# Nanobody mutations against Paramecium prefoldin subunit 4

The starting design is a nanobody that sets all three CDR loops against helices of its target, prefoldin subunit 4 from Paramecium.

Target sequence: MKFTSTDNIEVDRQDQQKINSFSRFNLQYHELIRLNQARKDELTRLSDGKDEMELMEDDEKIPYKFGDSFVRVSVEKARTLIDEQVVQIKKQFEEDTKKIEETLKQMNNLKAKLYAKFGSQINLDDE

Starting nanobody: QVQLQESGGGLVQAGGSLRLSCAASGNTLRIIEMGWYRQAPGKEREFVAAITVVDITHYADSVKGRFTISRDNAKNTVYLQMNSLKPEDTAVYYCASNFGSYWGQGTQVTVSS

Predicted structure:
């Protein structure tokens, strides 16, 4: 977020509050994007893990990560656990995607008000 | 900065099909959703279809069952397969990403009766 300084238009307290709100929403937007990109990457890792298990017997035991620990489980159980993780990650992805859309609407509303007052003297576009 | 480029528009007879493509370039790692919107002359731009990077899809009621959105994981490209086209589908079709944060320039689709 950039603000071009001039002597023509003064920034009052309400303007500062709008600028601060826009900055908070912008940080939230970028964090939500980061979270959903991480979820996409995790879904890819889970898919790769399932592909590796296609070459194995259902009753074969493999290490499966629970938190910071590994527990040996059957390939059959590992596939079930992965499927459950995929469902939860996709649910979280969709919930935060809705928050991204809502956050953008709030940012666009603030952007419209700030540009109406300051015109080209303020730049709220992402860099 | 994300750039979006549409292709595949044209003239088609009613009942026909077209496939639109939208290729994304630039800072594509920030893309979590891509979609299609359309604008007929004298009307407001309206939502058509969208797909997320985890393949969750959404469609406007007016196109369900006729249009299919898909994506190519490797190419940062989304496709809109438009079947059973009607004259009412005539519009400029725009690709967008992240709920309209970025827009393409549009491609004309004209469906003749």
């Amino acid at each position: 977020m950039k603000f071009t300084s001039t002597d023509n238009i003064e920034v009052d307290r309400q303007d500062q509050q709008k600028i601060n709100s826009f900055s908070r929403f912008n940080l939230q937007y970028h964090e939500l994007i980061r979270l959903n990109q991480a979820r996409k990457d995790e879904l890819t890792r889970l898919s790769d893990g399932k592909d590796e298990m296609e070459l194995m017997e259902d009753d074969e035991k493999i290490p499966y990560k629970f938190g910071d620990s590994f527990v040996r489980v059957s390939v059959e159980k590992a596939r079930t656990l992965i499927d459950e993780q995929v469902v939860q990650i996709k649910k979280q992805f969709e919930e935060d995607t809705k928050k991204i859309e809502e956050t953008l609407k709030q940012m666009n509303n603030l952007k419209a008000k700030l540009y109406a007052k300051f015109g080209s003297q303020i730049n709220l576009d992402d860099e | 900065q994300v750039q979006l480029q549409e292709s595949g528009g044209g003239l088609v007879q009613a009942g026909g099909s077209l496939r639109l493509s939208c290729a994304a370039s630039g800072n594509t790692l920030r893309i979590i959703e891509m979609g299609w919107y359309r604008q007929a002359p004298g009307k407001e731009r309206e939502f058509v279809a969208a797909i997320t990077v985890v393949d969750i899809t959404h469609y406007a009621d007016s196109v369900k069952g006729r249009f299919t959105i898909s994506r190519d994981n490797a190419k940062n490209t989304v496709y809109l397969q438009m079947n059973s086209l009607k004259p009412e589908d005539t519009a400029v079709y725009y690709c967008a990403s992240n709920f309209g944060s970025y827009w393409g320039q549009g491609t004309q689709v004209t469906v003749s009766s």

Numbering is sequential along each chain, with no antibody scheme. CDR1 hydrogen-bonds to target His30 and Gln37, while CDR2 rests against target Lys40, Leu43, Phe93 and Glu94. In CDR3, Asn98 hydrogen-bonds to target Tyr29, and Phe99 lies over the surface around target Ile100. All structures and outcomes here are computed predictions, and no binding has been measured.

Each design mutates the reference, meaning the best nanobody so far, and is compared with it.

## F99S

This design scores below the starting reference. Phe99 spans target Thr97, Ile100, Glu101 and Leu104, whereas serine reaches only Glu101. A small polar side chain probably leaves too much of this partly hydrophobic patch uncovered.

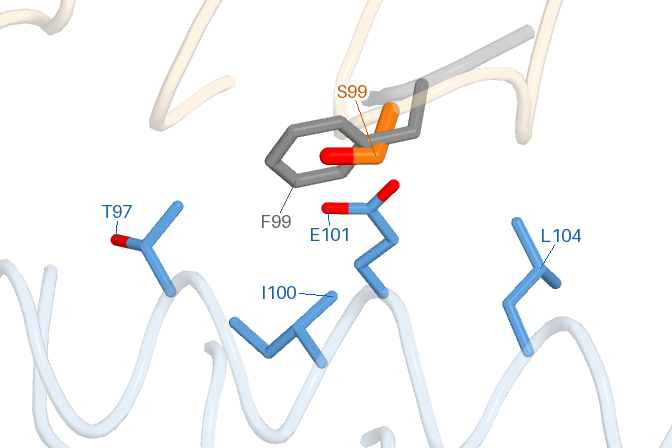
F99S beside target Thr97, Ile100, Glu101 and Leu104, with the old side chain gray, the new one orange and target residues blue. These views use one predicted model apiece and draw its polar contacts as dashes; the text follows the consensus of the predictions, so the two can differ.

## R30M

R30M outperforms the reference in silico and is carried forward. Arginine's hydrogen bond to target His30 gives way to light methionine contacts with target His30, Ile33 and Gln37, and binder Ile32 now meets Gln37 too. A flexible, uncharged side chain may suit this partly nonpolar surface better.

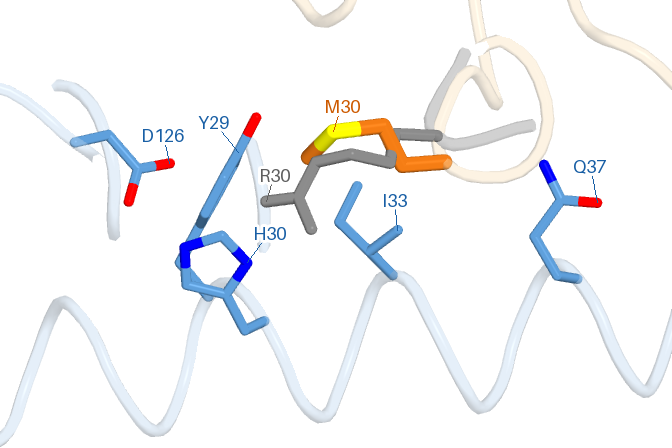
R30M with target Tyr29, His30, Ile33 and Gln37.

## F99L

The design ranks level with the reference, so Phe99 stays. Leucine covers the same target residues, Thr97, Ile100 and Glu101. Taken with the serine result, this suggests that hydrophobic bulk matters more here than an aromatic ring.

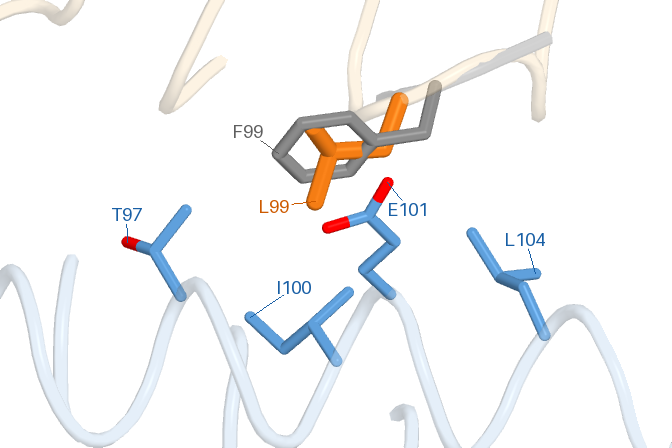
F99L facing target Thr97, Ile100, Glu101 and Leu104.

## I56V

I56V is predicted to impair binding and is dropped. Valine is one carbon smaller, but both side chains lie against target Glu94, so the contacts do not explain the loss.

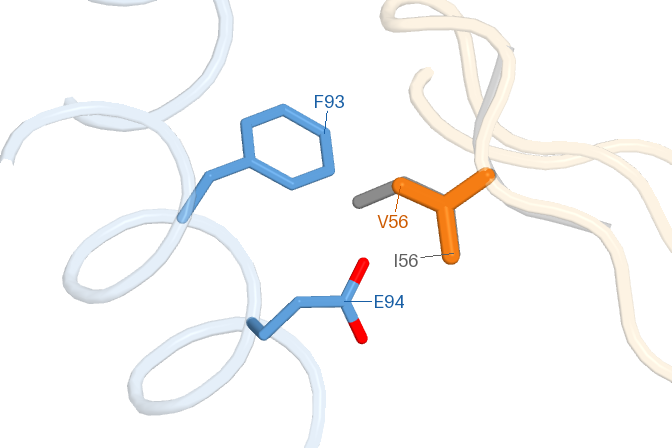
I56V near target Phe93 and Glu94.

## V53I and I56H

The pair ranks far worse than the reference. Beforehand, binder Val53 touches target Lys40 and Phe93, and binder Ile56 touches target Glu94. The mutant cannot be placed reliably on the target, leaving its contacts unknown and neither mutation singled out.

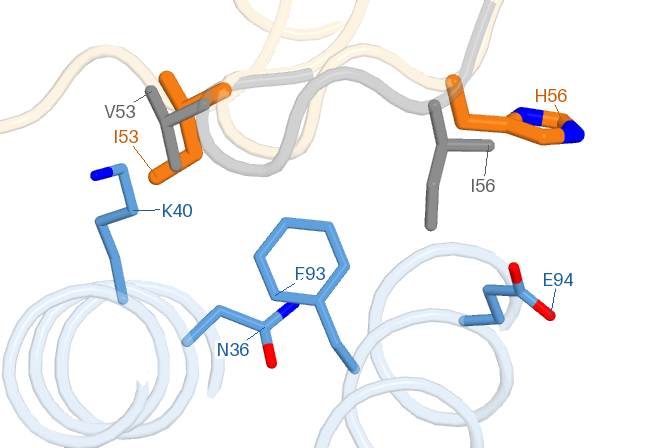
V53I and I56H with target Asn36, Lys40, Phe93 and Glu94.

## L29I and S101W

Together these are predicted to improve binding, and both enter the reference. Ile29 keeps the backbone hydrogen bond to target Gln37 and also nestles against that residue. Trp101 trades serine's hydrogen bond to target Tyr29 for contact with target Leu104, Met107 and Asn108. Covering that largely nonpolar patch with a broad ring plausibly helps, though the two contributions are not separated.

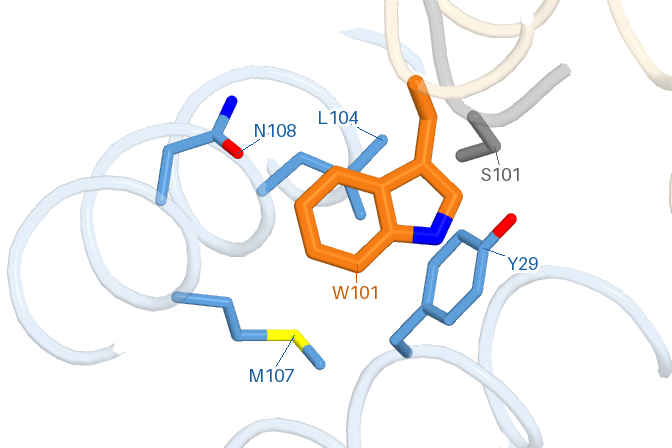
S101W among target Tyr29, Leu104, Met107 and Asn108.

## I29N and I31S

This design underperforms the reference in silico. Asn29 retains the backbone hydrogen bond to target Gln37 but loses isoleucine's packing. Ser31 loses its position's backbone bond to Gln37 and only grazes the target. The isoleucines may help hold CDR1 in shape.

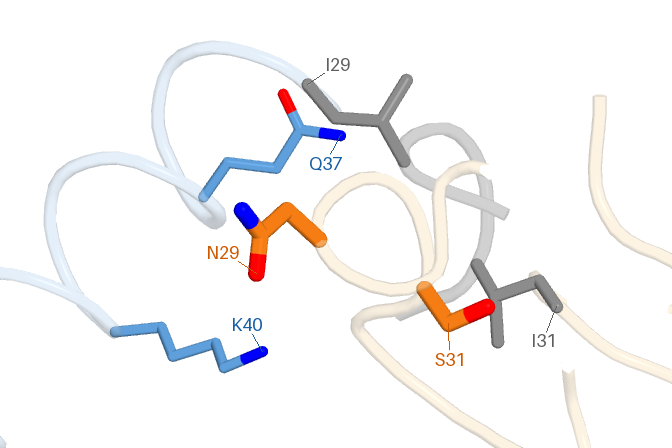
I29N and I31S beside target Gln37 and Lys40.

## I32Q and I56L

These mutations score far below the reference. Gln32 still contacts target Ile33 and Ile100 and adds a hydrogen bond to target Asn36, while Leu56 stays against target Glu94. Binder Ile31, however, loses its backbone bond to target Gln37. Placing an amide between hydrophobic residues may cost more than the new bond returns, although I56L could contribute.

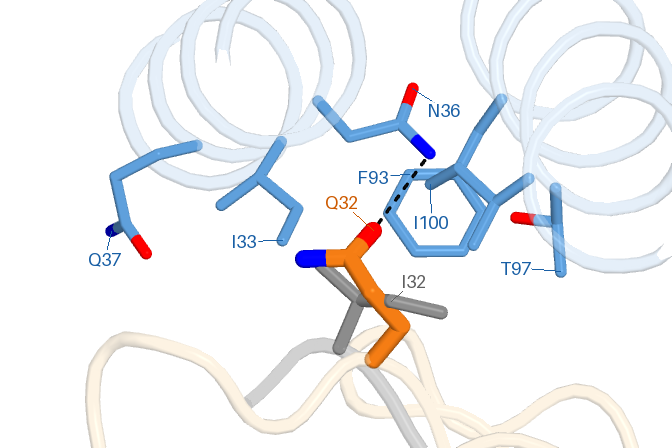
I32Q amid target Ile33, Asn36, Gln37 and Ile100.

## V54I and Y102H

The design ranks better and becomes the reference. Ile54 keeps valine's contacts with target Lys40, Leu43 and Phe93 and extends to target Lys90. Binder residue 102 only brushes target Tyr29, before and after. Lysine's long hydrocarbon stem can pack with isoleucine, making V54I a plausible cause, but it is not tested alone here.

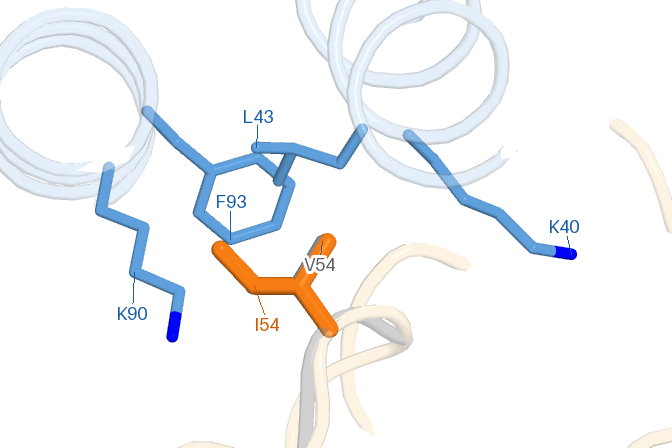
V54I among target Lys40, Leu43, Lys90 and Phe93.

## I29D and I54V

This pair is predicted to impair binding severely. Asp29 keeps only the backbone bond to target Gln37, Val54 no longer reaches target Lys90, and binder Met30 loses target Ile33. Reduced packing in both loops, perhaps compounded by the new charge, could account for the drop.

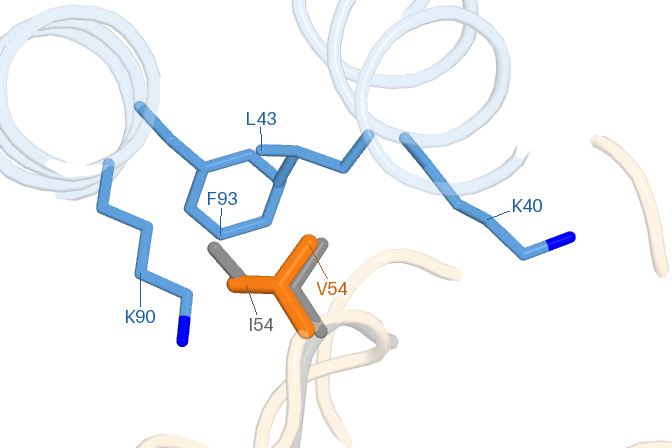
I54V with target Lys40, Leu43, Lys90 and Phe93.

## N98V

N98V alone ranks far worse than the reference. Asn98 hydrogen-bonds to target Tyr29, which a valine side chain cannot do. That bond or the loop shape asparagine allows may be important, but the mutant's placement is too uncertain to tell.

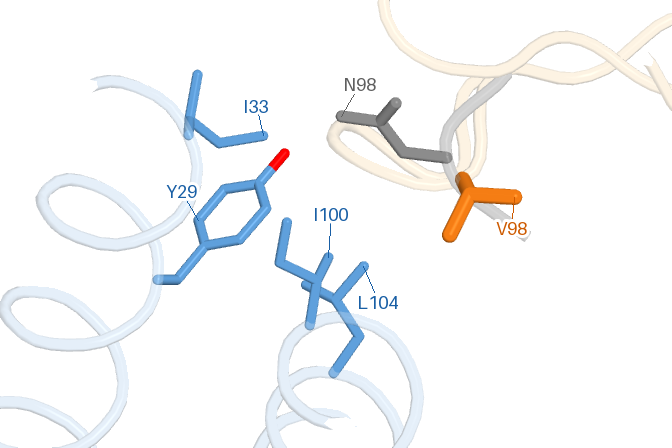
N98V laid onto the earlier design's pose, with target Tyr29, Ile33, Ile100 and Leu104.

## I56V on the current reference

This time I56V scores about the same as the reference, and Ile56 is retained. Contact with target Glu94 becomes marginal with valine. Given the earlier loss, the mutation's effect seems to depend on the rest of the interface.

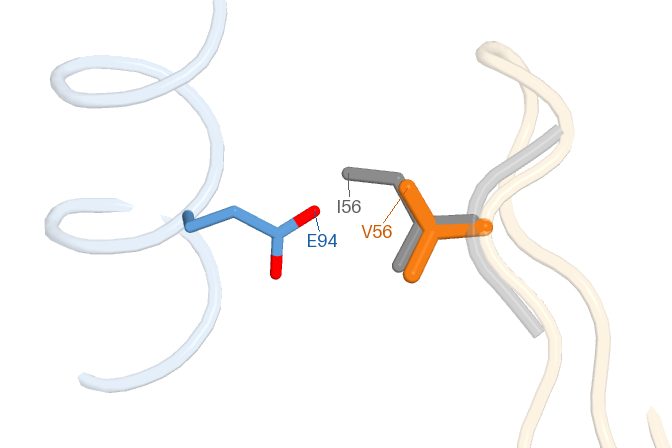
I56V next to target Glu94.

## V53Y and W101T

In silico, the design underperforms the reference by a wide margin. Tyr53 keeps target Lys40 and hydrogen-bonds to target Thr44, but leaves target Phe93. Thr101 bonds to target Tyr29 while giving up tryptophan's patch, and binder Met30 loses its packing. The new hydrogen bonds apparently do not replace the lost nonpolar contact.

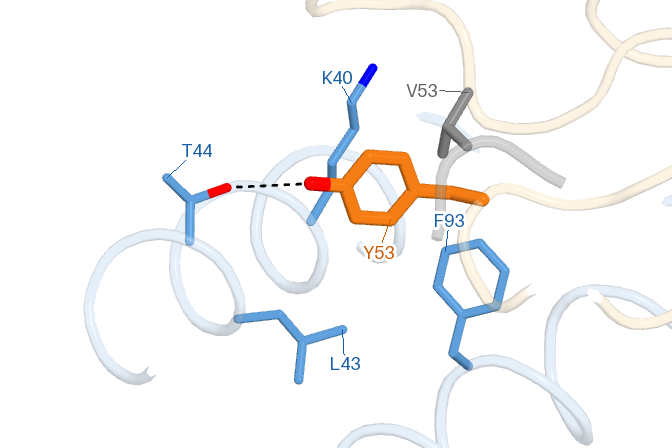
V53Y beside target Lys40, Leu43, Thr44 and Phe93.

## N27L and V53I

The combination scores far below the reference. Asn27 only skims target Glu127, whereas Val53 sits against target Lys40 and Phe93; the mutant has no dependable placement. Both designs containing V53I behave this way, hinting at limited room, though each carries another mutation.

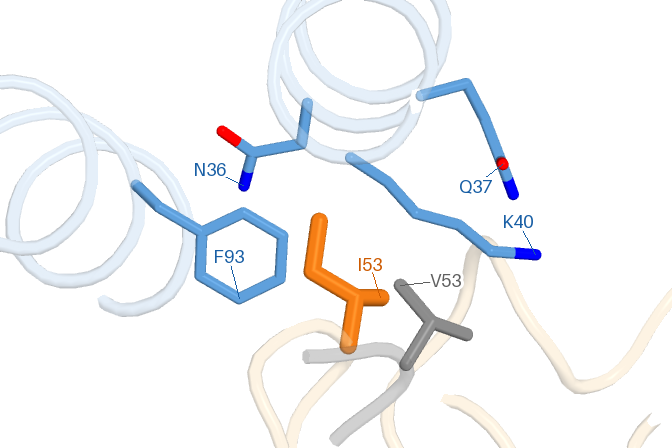
V53I superimposed on the earlier design's pose, with target Asn36, Gln37, Lys40 and Phe93.

## V53W and F99Y

This design ranks far worse than the reference. Trp53 contacts target Lys40 and Leu43 but not Phe93. Tyr99 keeps target Ile100 while exchanging target Thr97 and Glu101 for Ile33 and Leu104. The nanobody shifts and CDR1 rearranges its backbone bonds, possibly to accommodate the larger side chains.

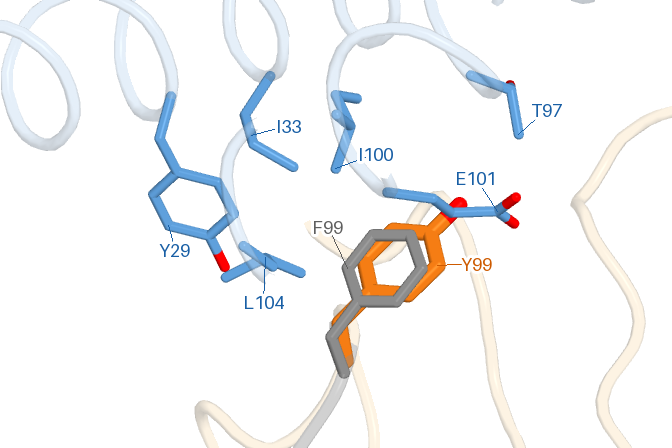
F99Y with the old binder laid onto the new pose, near target Ile33, Thr97, Ile100 and Leu104.

## I29T

I29T scores below the reference. Threonine preserves the backbone bond to target Gln37 but not the packing, and binder Met30 loses target Tyr29, His30 and Ile33. Since threonine is also beta-branched, isoleucine's larger nonpolar surface probably matters.

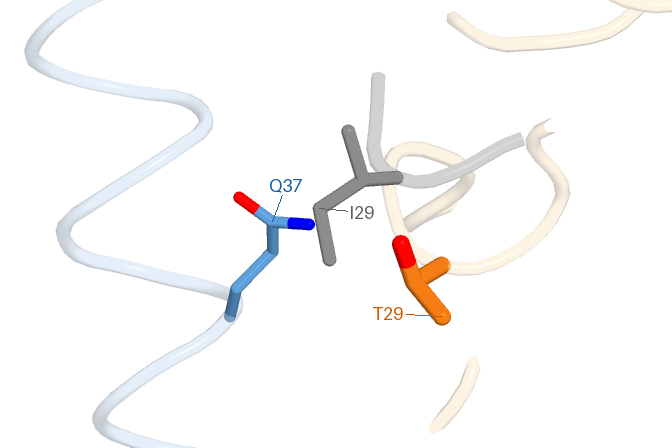
I29T next to target Gln37.

## I29L and F99Y

These mutations are predicted to impair binding greatly. Leu29 loses the backbone bond and most of its contact with target Gln37, and Met30 again loses its packing. Tyr99 retains phenylalanine's contacts and adds a hydrogen bond to target Thr97. The disturbance appears to centre on CDR1, but a cost from the added hydroxyl cannot be excluded.

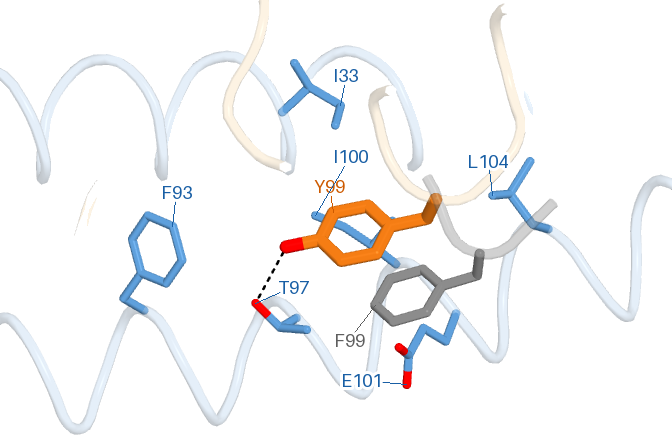
F99Y facing target Phe93, Thr97, Ile100 and Glu101.

## I31V

Though conservative, I31V ranks far worse than the reference. The position's backbone bond to target Gln37 disappears, as do binder Met30's contacts with target Tyr29, His30 and Ile33. Serine also loses that bond, so the Ile31 side chain may act indirectly by supporting the loop.

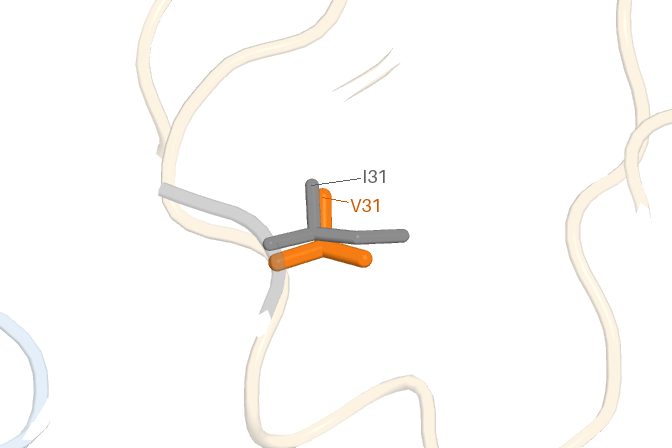
I31V, with no target residue near enough to be drawn.

## T52R and F99I

The pair underperforms the reference in silico. Arg52 keeps threonine's contact with target Phe93, reaches target Thr97 and forms a salt bridge with target Glu94. Ile99 touches the same residues as phenylalanine. Binder Met30 loses its packing, which may outweigh these gains; neither mutation's effect is isolated.

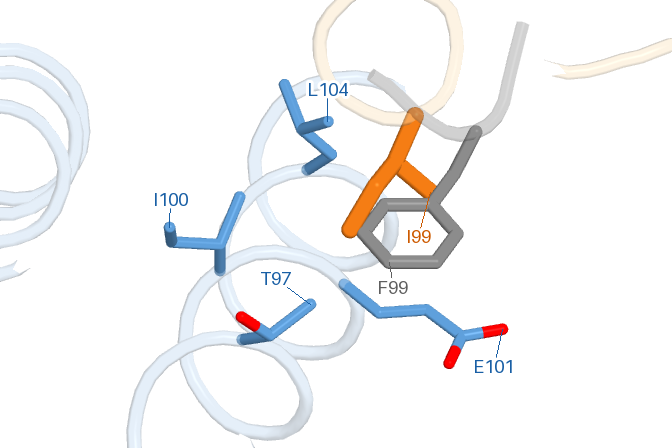
F99I beside target Thr97, Ile100, Glu101 and Leu104.

## The design with L29I, R30M, V54I, S101W and Y102H

The best design overall carries these five mutations. It ranks far better than the start, and its interface is predicted with confidence.

Final nanobody: QVQLQESGGGLVQAGGSLRLSCAASGNTIMIIEMGWYRQAPGKEREFVAAITVIDITHYADSVKGRFTISRDNAKNTVYLQMNSLKPEDTAVYYCASNFGWHWGQGTQVTVSS

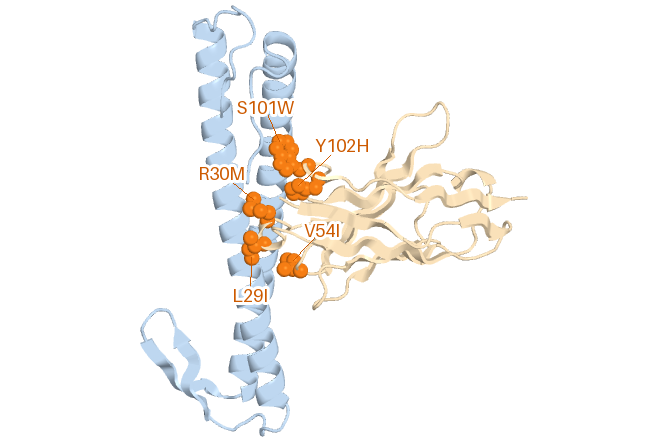
The whole final complex, with the target pale blue, the binder pale orange and side chains that differ from the start as orange spheres.

## What this target wants from a binder

The predictions favor well-fitted hydrophobic side chains along the target helices, supported by a few hydrogen bonds. In CDR1, they favor Ile29 and Ile31, whose backbones bond to target Gln37, Met30 against target Tyr29, His30 and Ile33, and nonpolar Ile32 between target Ile33 and Ile100.

In CDR2, the favored arrangement has compact Val53 against target Lys40 and Phe93, Ile54 reaching target Lys90, and Ile56 beside target Glu94. In CDR3, it has polar Asn98 bonded to target Tyr29, phenylalanine or leucine at 99, and broad Trp101 over target Leu104, Met107 and Asn108.

The predictions argue against polar residues at binder position 29, shortening Ile31, valine at 98 and serine at 99. Enlarging Val53, glutamine at 32 and tyrosine at 99 also look unfavorable, though that evidence comes only from paired mutations. Designs that gain a hydrogen bond or salt bridge while losing Met30's packing consistently rank worse.